Side-chain changes in a nanobody directed at ribosomal protein bS16

The surface this nanobody covers is a set of strands and adjoining loops on bS16, a protein of the small ribosomal subunit, here from Lentisphaerota. Basic side chains lie there among small residues, exposed backbone and aromatic rings. Every binding effect described below is predicted from computed structures, and none has been measured.

The target sequence is MSVVIRLRRTGKRNAACHRIVVTDSRKPRDGSFLENIGVYDPRHKFEKIDLERVDYWIPRGAQPSETVAAIIKRARAGQSPDATSSAAAEAAKTEA

The starting nanobody is QVQLVESGGGLVQAGASLRLSCAASGSTSSGGDQIMGWYRQAPGKQRELVAAIHIEFGVTNYADSVKGRFTISRDRAKNMVYLQMNSLKPEDTAVYYCNFEYYGDDYDEKSWGQGTQVTVSS

In silico complex, binder last:
Amino acid sequence: MSVVIRLRRTGKRNAACHRIVVTDSRKPRDGSFLENIGVYDPRHKFEKIDLERVDYWIPRGAQPSETVAAIIKRARAGQSPDATSSAAAEAAKTEA
Amino acid sequence: QVQLVESGGGLVQAGASLRLSCAASGSTSSGGDQIMGWYRQAPGKQRELVAAIHIEFGVTNYADSVKGRFTISRDRAKNMVYLQMNSLKPEDTAVYYCNFEYYGDDYDEKSWGQGTQVTVSS
Repeated sequence: MSVVIRLRRTGKRNAACHRIVVTDSRKPRDGSFLENIGVYDPRHKFEKIDLERVDYWIPRGAQPSETVAAIIKRARAGQSPDATSSAAAEAAKTEA
Repeated sequence: QVQLVESGGGLVQAGASLRLSCAASGSTSSGGDQIMGWYRQAPGKQRELVAAIHIEFGVTNYADSVKGRFTISRDRAKNMVYLQMNSLKPEDTAVYYCNFEYYGDDYDEKSWGQGTQVTVSS
């Protein structure tokens, strides 16, 4: 089973709102999905993804689309703003 | 169809606070995205976004001019959305409208309230 994390459009044609879903790559884009893990709506500037669920699925082979990968990157940067997390990440980079 | 009723507007001095409320009634199908927000329109200007919130995920967006001063929130149990407006400025004077948007697999809907006047004197 090939698992992907991709956008699923909600609403009628030309609607701007999307759900971020985990689904089987063989399923149609607007078909069934395994899990709804976020929202992406650039018109309303809504962007939220459940990183706990991302951390569950990625090691199990889930492949995010380019857009979802960018959302994940932004969410991780926003979730680790504290000095302790930033200091740990910089220390690791320096030692590598 | 969802119907919206705003309240909480009034005349206040610069620097004061107001809290707007929007009560939503009616129904939508389940499973869609519900977005509520506040827009405002000053005389001679176009209606502009002030704040919006995704009801399920709680994610928000604010106009740059109100960031840090205004806070949108919701009470899902009561079908209410609020706008806390702090540090009000004369430039905030406008009619404030509650907005509801629904995006489902079966239909989309957009509704507006009748508006509530907010006037901020210097």

Residues are numbered sequentially along each chain, without an antibody numbering scheme. In the starting model, the binder's CDR1 meets target T10, C17 and R19, CDR2 lies across target G38, V39 and F46, and CDR3 follows the target loop around G11 and K12. Swaps are always in the binder, and each mutant is compared with the parent sequence, the best design up to that point.

The first mutant combines I35→L in CDR1 with Y103→M in CDR3, and the modelled interface deteriorates. Leucine keeps the isoleucine's contacts with target H44 and F46. The tyrosine, however, spans target T10, G11, A15 and C17, whereas methionine reaches only C17. A flexible chain probably covers these small residues less well than a flat ring.

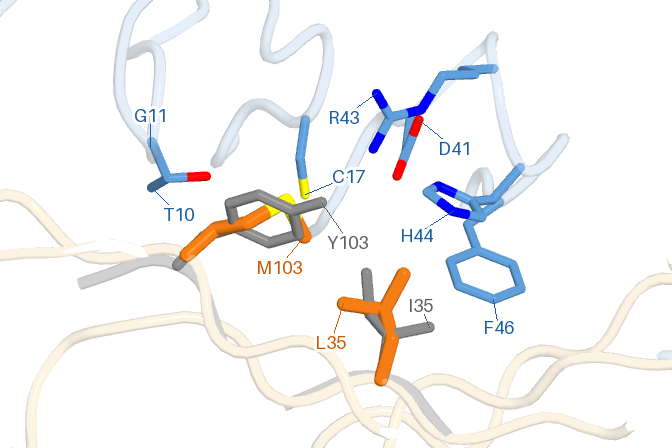
Y103→M and I35→L near target T10, C17, H44 and F46, in overlaid poses, with old side chains gray, new ones orange and target residues blue. In every panel, a dashed line is a polar contact in that particular model; the discussion ignores those that don't recur across predictions.

Pairing I53→W in CDR2 with Y103→Q also makes the modelled interface deteriorate. Either residue at 53 only grazes target F46. Glutamine trades the tyrosine's broad contact for a hydrogen bond to the backbone of target C17, and binder G104 loses its backbone bond to target G11. Binder E101 gains a salt bridge to target R43, though binder K110 also approaches that like charge. Lost ring coverage is again a plausible cause.

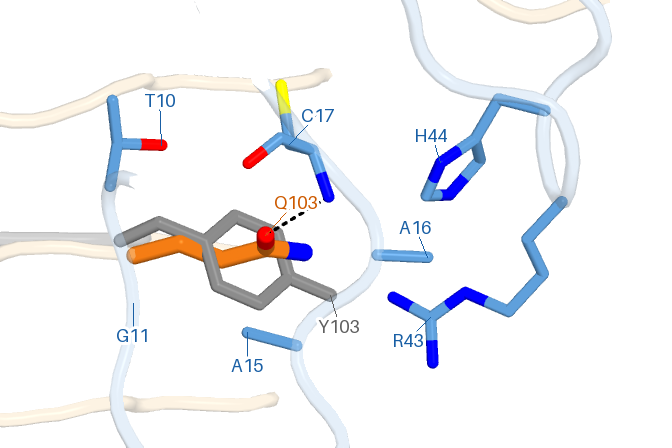
Y103→Q beside target T10, G11, A15 and C17.

With A52→V and F57→W, both in CDR2, the modelled interface improves. Valine adds target H44 to the alanine's contact with F46, and tryptophan extends the phenylalanine's coverage of target G38 and V39 to I37. The added nonpolar contact appears to outweigh the loss of a backbone hydrogen bond to target K48 and of the salt bridge between binder E56 and target R19. Both swaps enter the parent sequence, their separate shares unknown.

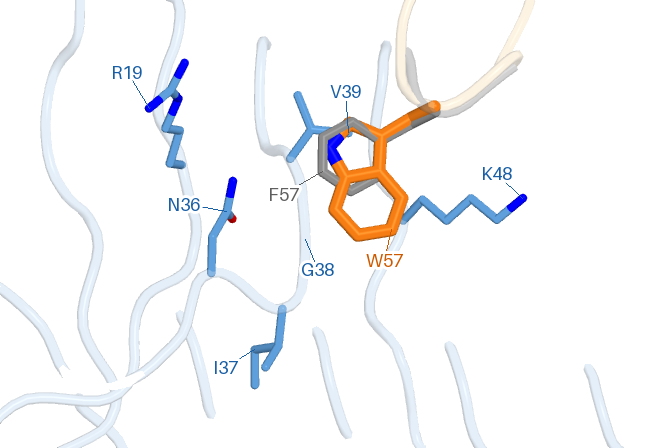
F57→W with target I37, G38, V39 and K48.

The modelled interface deteriorates when D33→M in CDR1 accompanies W57→F. Methionine stays against target T10 and C17 and reaches V39, but cannot make the aspartate's hydrogen bond to T10 or its salt bridge to R19. Phenylalanine still lies along target I37 to V39 and adds N36. The cost could lie in the missing polar bonds, the smaller ring, or both.

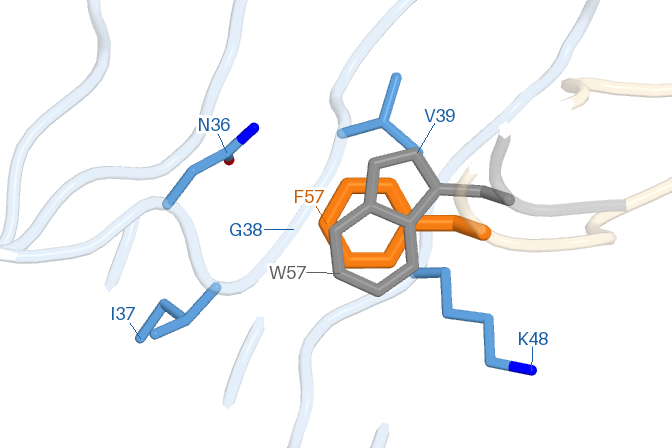
W57→F along target N36, I37, G38 and V39.

D33→R with I53→P causes a large deterioration in the modelled interface, and the binder cannot be placed reliably. Arginine would put a positive charge where aspartate pairs with target R19, while proline, at a position only marginally in contact, could distort the CDR2 backbone. Both explanations are conjectural.

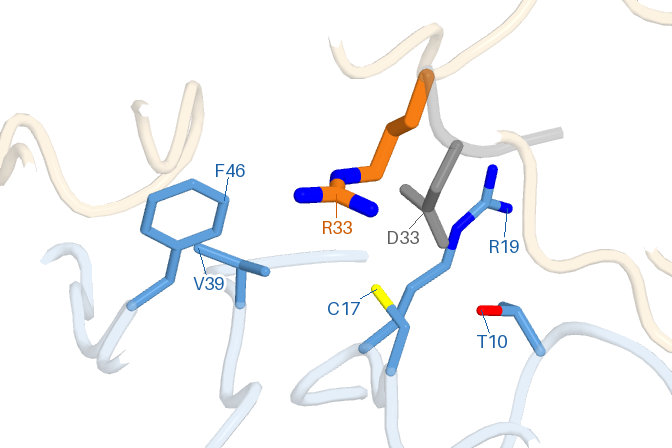
D33→R near target T10, C17 and R19, superposed on the parent's pose.

A mutant carrying E56→A and W57→Y in CDR2, plus D108→G in CDR3, leaves the modelled interface essentially unchanged. Position 56 has no stable contact before or after. Tyrosine gives up target I37 but keeps G38 and V39, and hydrogen-bonds to N36 and the G38 backbone and, through its own backbone, to K48. Glycine loses the aspartate's hold on target G11 and K12. Gains and losses may cancel, and the parent sequence stands.

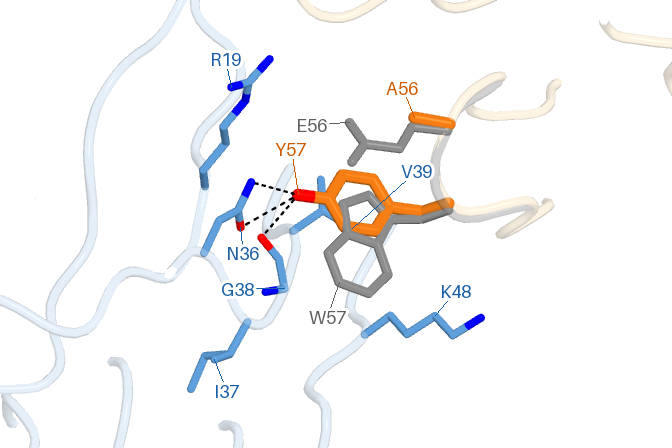
W57→Y and E56→A with target R19, N36, G38 and K48.

I53→M together with D108→S improves the modelled interface. Methionine merely brushes target F46, as isoleucine does, and serine drops the aspartate's hydrogen bond to the target K12 backbone, retaining only faint contact. The swapped residues' own contacts thus do not explain the gain. Small loop adjustments might, since binder D33, W57 and Y103 now settle against target R19, N36 and H44, respectively. Both swaps are carried forward.

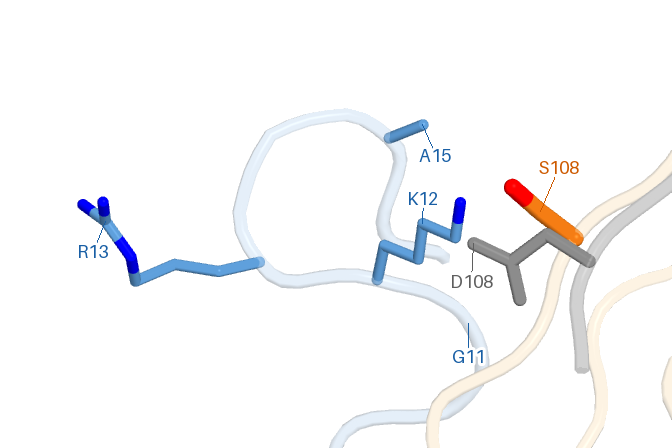
D108→S beside target G11, K12 and A15.

Restoring the starting CDR2 through V52→A, M53→I and W57→F makes the modelled interface deteriorate sharply. Alanine loses target H44, and phenylalanine loses target D50 while keeping the tryptophan's other partners. Position 53 remains peripheral, and the returning salt bridge from binder E56 to target R19 does not compensate. The three CDR2 residues therefore matter as a group, probably through the extra bulk at 52 and 57.

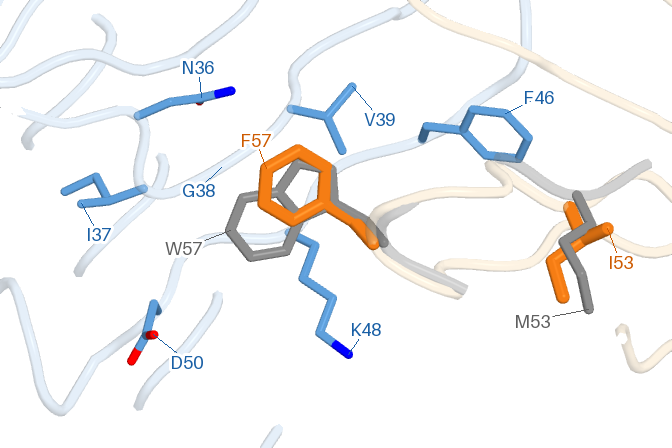
W57→F and M53→I near target I37, V39, F46 and D50.

Under the CDR1 swaps T28→V and D33→S, the modelled interface deteriorates. Neither residue at 28 engages the target consistently. Serine loses the aspartate's bonds to target T10 and R19 and only skims that patch. Binder W57 and Y103 also shed contacts, and binder G104 loses its bond to target G11, suggesting a loosening beyond CDR1.

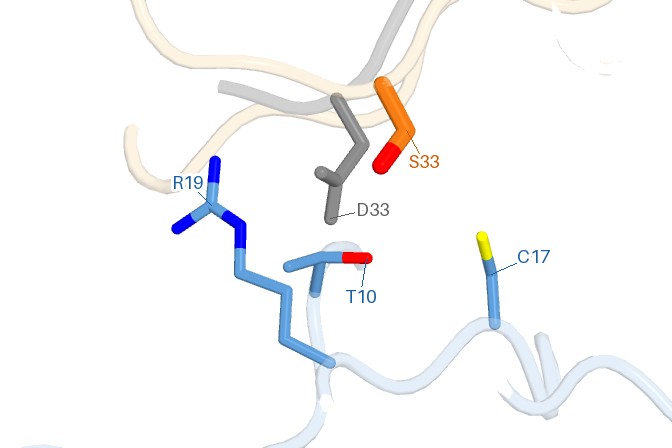
D33→S with target T10, C17 and R19.

Combining D33→S with Q34→E in CDR1 and S108→M in CDR3 improves the modelled interface. Here serine keeps the hydrogen bond to target T10 and the contact with C17, although the salt bridge is gone. Position 34 stays without a lasting partner, and methionine at 108 is as lightly engaged as serine. Elsewhere, binder I35 reaches target C17, binder Y103 exchanges target H44 for A16, and binder D106 forms a backbone bond with target G11. Since D33→S also appears in the preceding mutant, its effect may depend on its companions. All three swaps join the parent sequence.

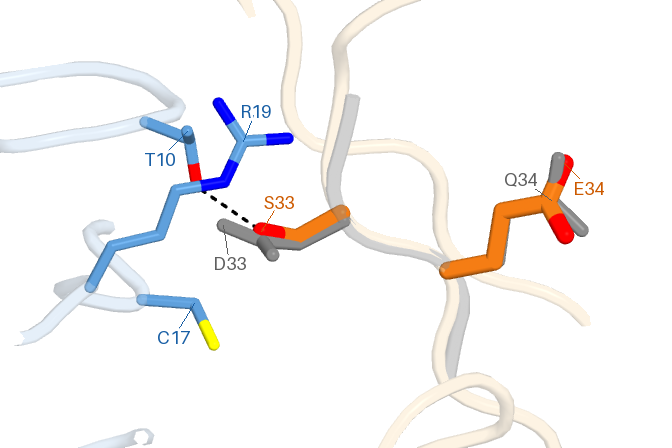
D33→S and Q34→E near target T10, C17 and R19.

S33→A with W57→N brings a severe deterioration of the modelled interface, leaving no dependable pose. Alanine lacks the hydroxyl that bonds to target T10, and asparagine is probably too small and polar to replace the ring lying over target I37, G38, V39 and K48.

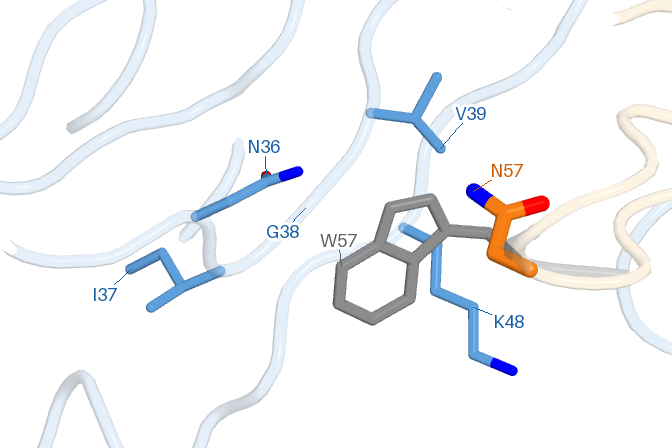
W57→N by target I37, G38, V39 and K48, superposed on the parent's pose.

For W57→Y with Y103→W, the modelled interface deteriorates greatly, and the binder's position is uncertain. Tyrosine at 57 was tolerated in an earlier combination, so suspicion falls on the tryptophan, which may be too bulky for the tyrosine's place among target T10, G11 and A15 to C17. This mutant does not isolate it.

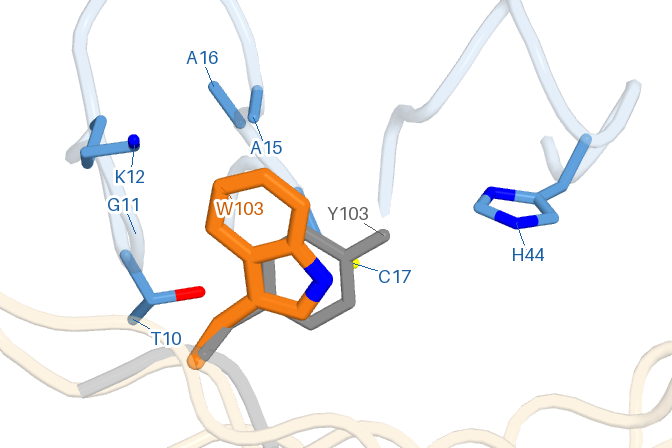
Y103→W among target T10, G11, A15 and C17, superposed on the parent's pose.

The swaps G31→L and G32→E in CDR1, with V52→I, make the modelled interface deteriorate. Both glycines hydrogen-bond to target R19 through their backbones. Leucine finds no regular partner, whereas glutamate touches target T10 and forms a salt bridge with R19. Isoleucine keeps the valine's partners, but binder I35 loses target C17 and binder W57 loses target K48. The glycines may permit a loop shape worth more than the new charge pair.

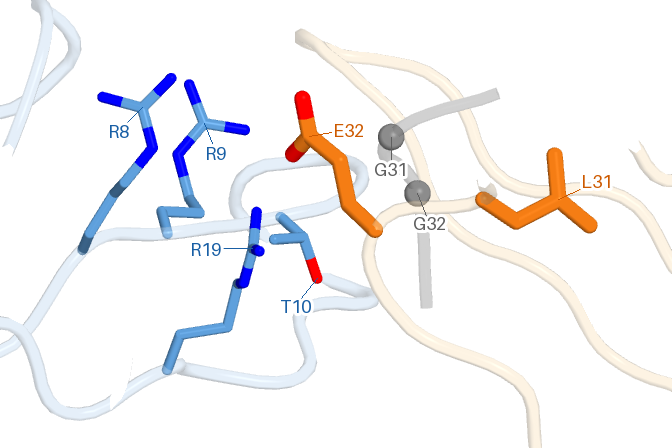
G32→E and G31→L near target R8, T10 and R19.

A steep deterioration of the modelled interface follows T60→L in CDR2 with M108→E. Position 60 remains at the margin of target F46. Glutamate engages target K12 more closely than methionine and bonds to its backbone, yet binder S33 and I35 lose target C17 and binder Y103 loses target A16. The new bond may pull the binder out of register, although the contacts do not fully explain so large a decline.

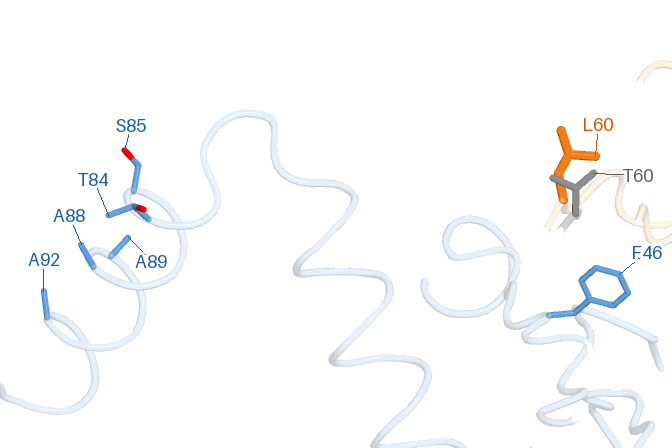
T60→L with target F46, S85 and A88.

When G32→R, V52→W and Y103→W are combined, the modelled interface deteriorates heavily and no credible placement emerges. Arginine brings a like charge to the position that bonds with target R19. The tryptophans could crowd the valine's site against target H44 and F46 and the tyrosine's site by target G11.

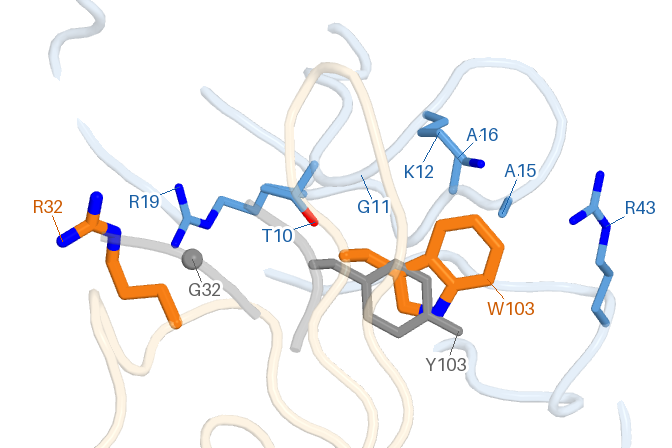
Y103→W and G32→R near target G11, A15 and R19, superposed on the parent's pose.

With S33→E, V59→Y in CDR2 and G104→V in CDR3, the modelled interface again deteriorates drastically, and the pose is unresolved. Each swap enlarges a contact residue: the serine bonded to target T10, the valine resting on target F46, and the glycine whose backbone pairs with target G11. Crowding or backbone strain is plausible at any of them.

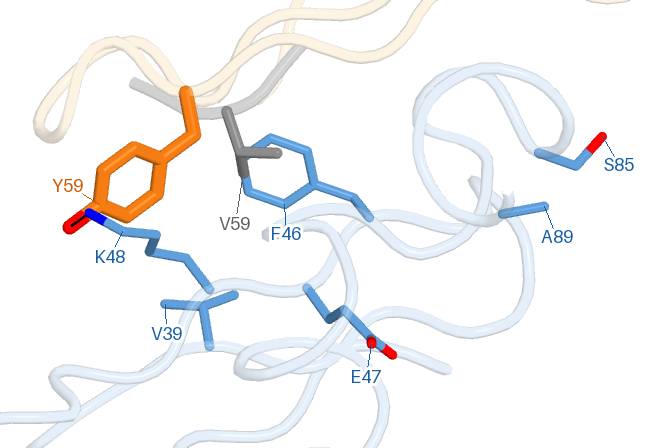
V59→Y near target V39, F46 and K48.

The best design overall carries D33→S, Q34→E, A52→V, I53→M, F57→W and D108→M. Its interface is confidently modelled and greatly improved over the start.

Its sequence is QVQLVESGGGLVQAGASLRLSCAASGSTSSGGSEIMGWYRQAPGKQRELVAVMHIEWGVTNYADSVKGRFTISRDRAKNMVYLQMNSLKPEDTAVYYCNFEYYGDDYMEKSWGQGTQVTVSS

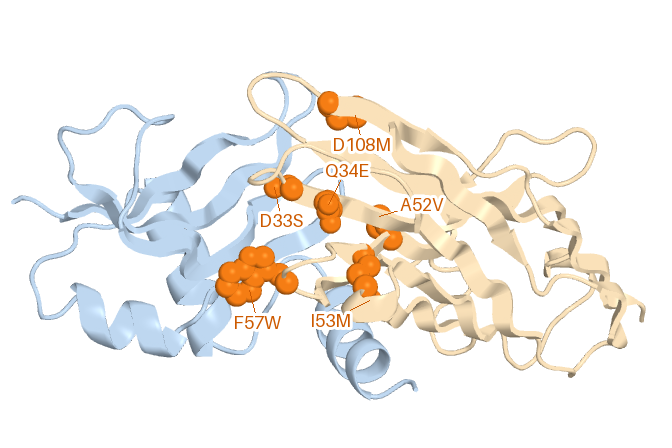
The final complex, with the target pale blue, the binder pale orange and side chains that differ from the start as orange spheres.

For this target, the predictions favor close coverage by side chains of well-matched size. Target H44 and F46 suit medium aliphatic residues at binder positions 35, 52 and 59, with binder N61 and E101 hydrogen-bonding to H44. The target strand from I37 to V39 calls for an aromatic ring at binder 57, tryptophan in the best design, while the patch around target G11 and C17 favors tyrosine at binder 103. Binder 33 suits a short hydrogen-bonding residue, serine or aspartate depending on context, facing target T10. Glycines at binder 31, 32 and 104 supply backbone bonds to target R19 and G11, and binder D106 pairs with target R9. The methionines at binder 53 and 108 and the glutamate at 34 have no clear direct role.

Because every swap was tested in combination, the cautions are inferences. The predictions disfavor arginine near target R19, a small polar residue at binder 57, replacing binder Y103, and enlarging the contact glycines. They also suggest that a new salt bridge or hydrogen bond is a poor trade when the surrounding fit loosens.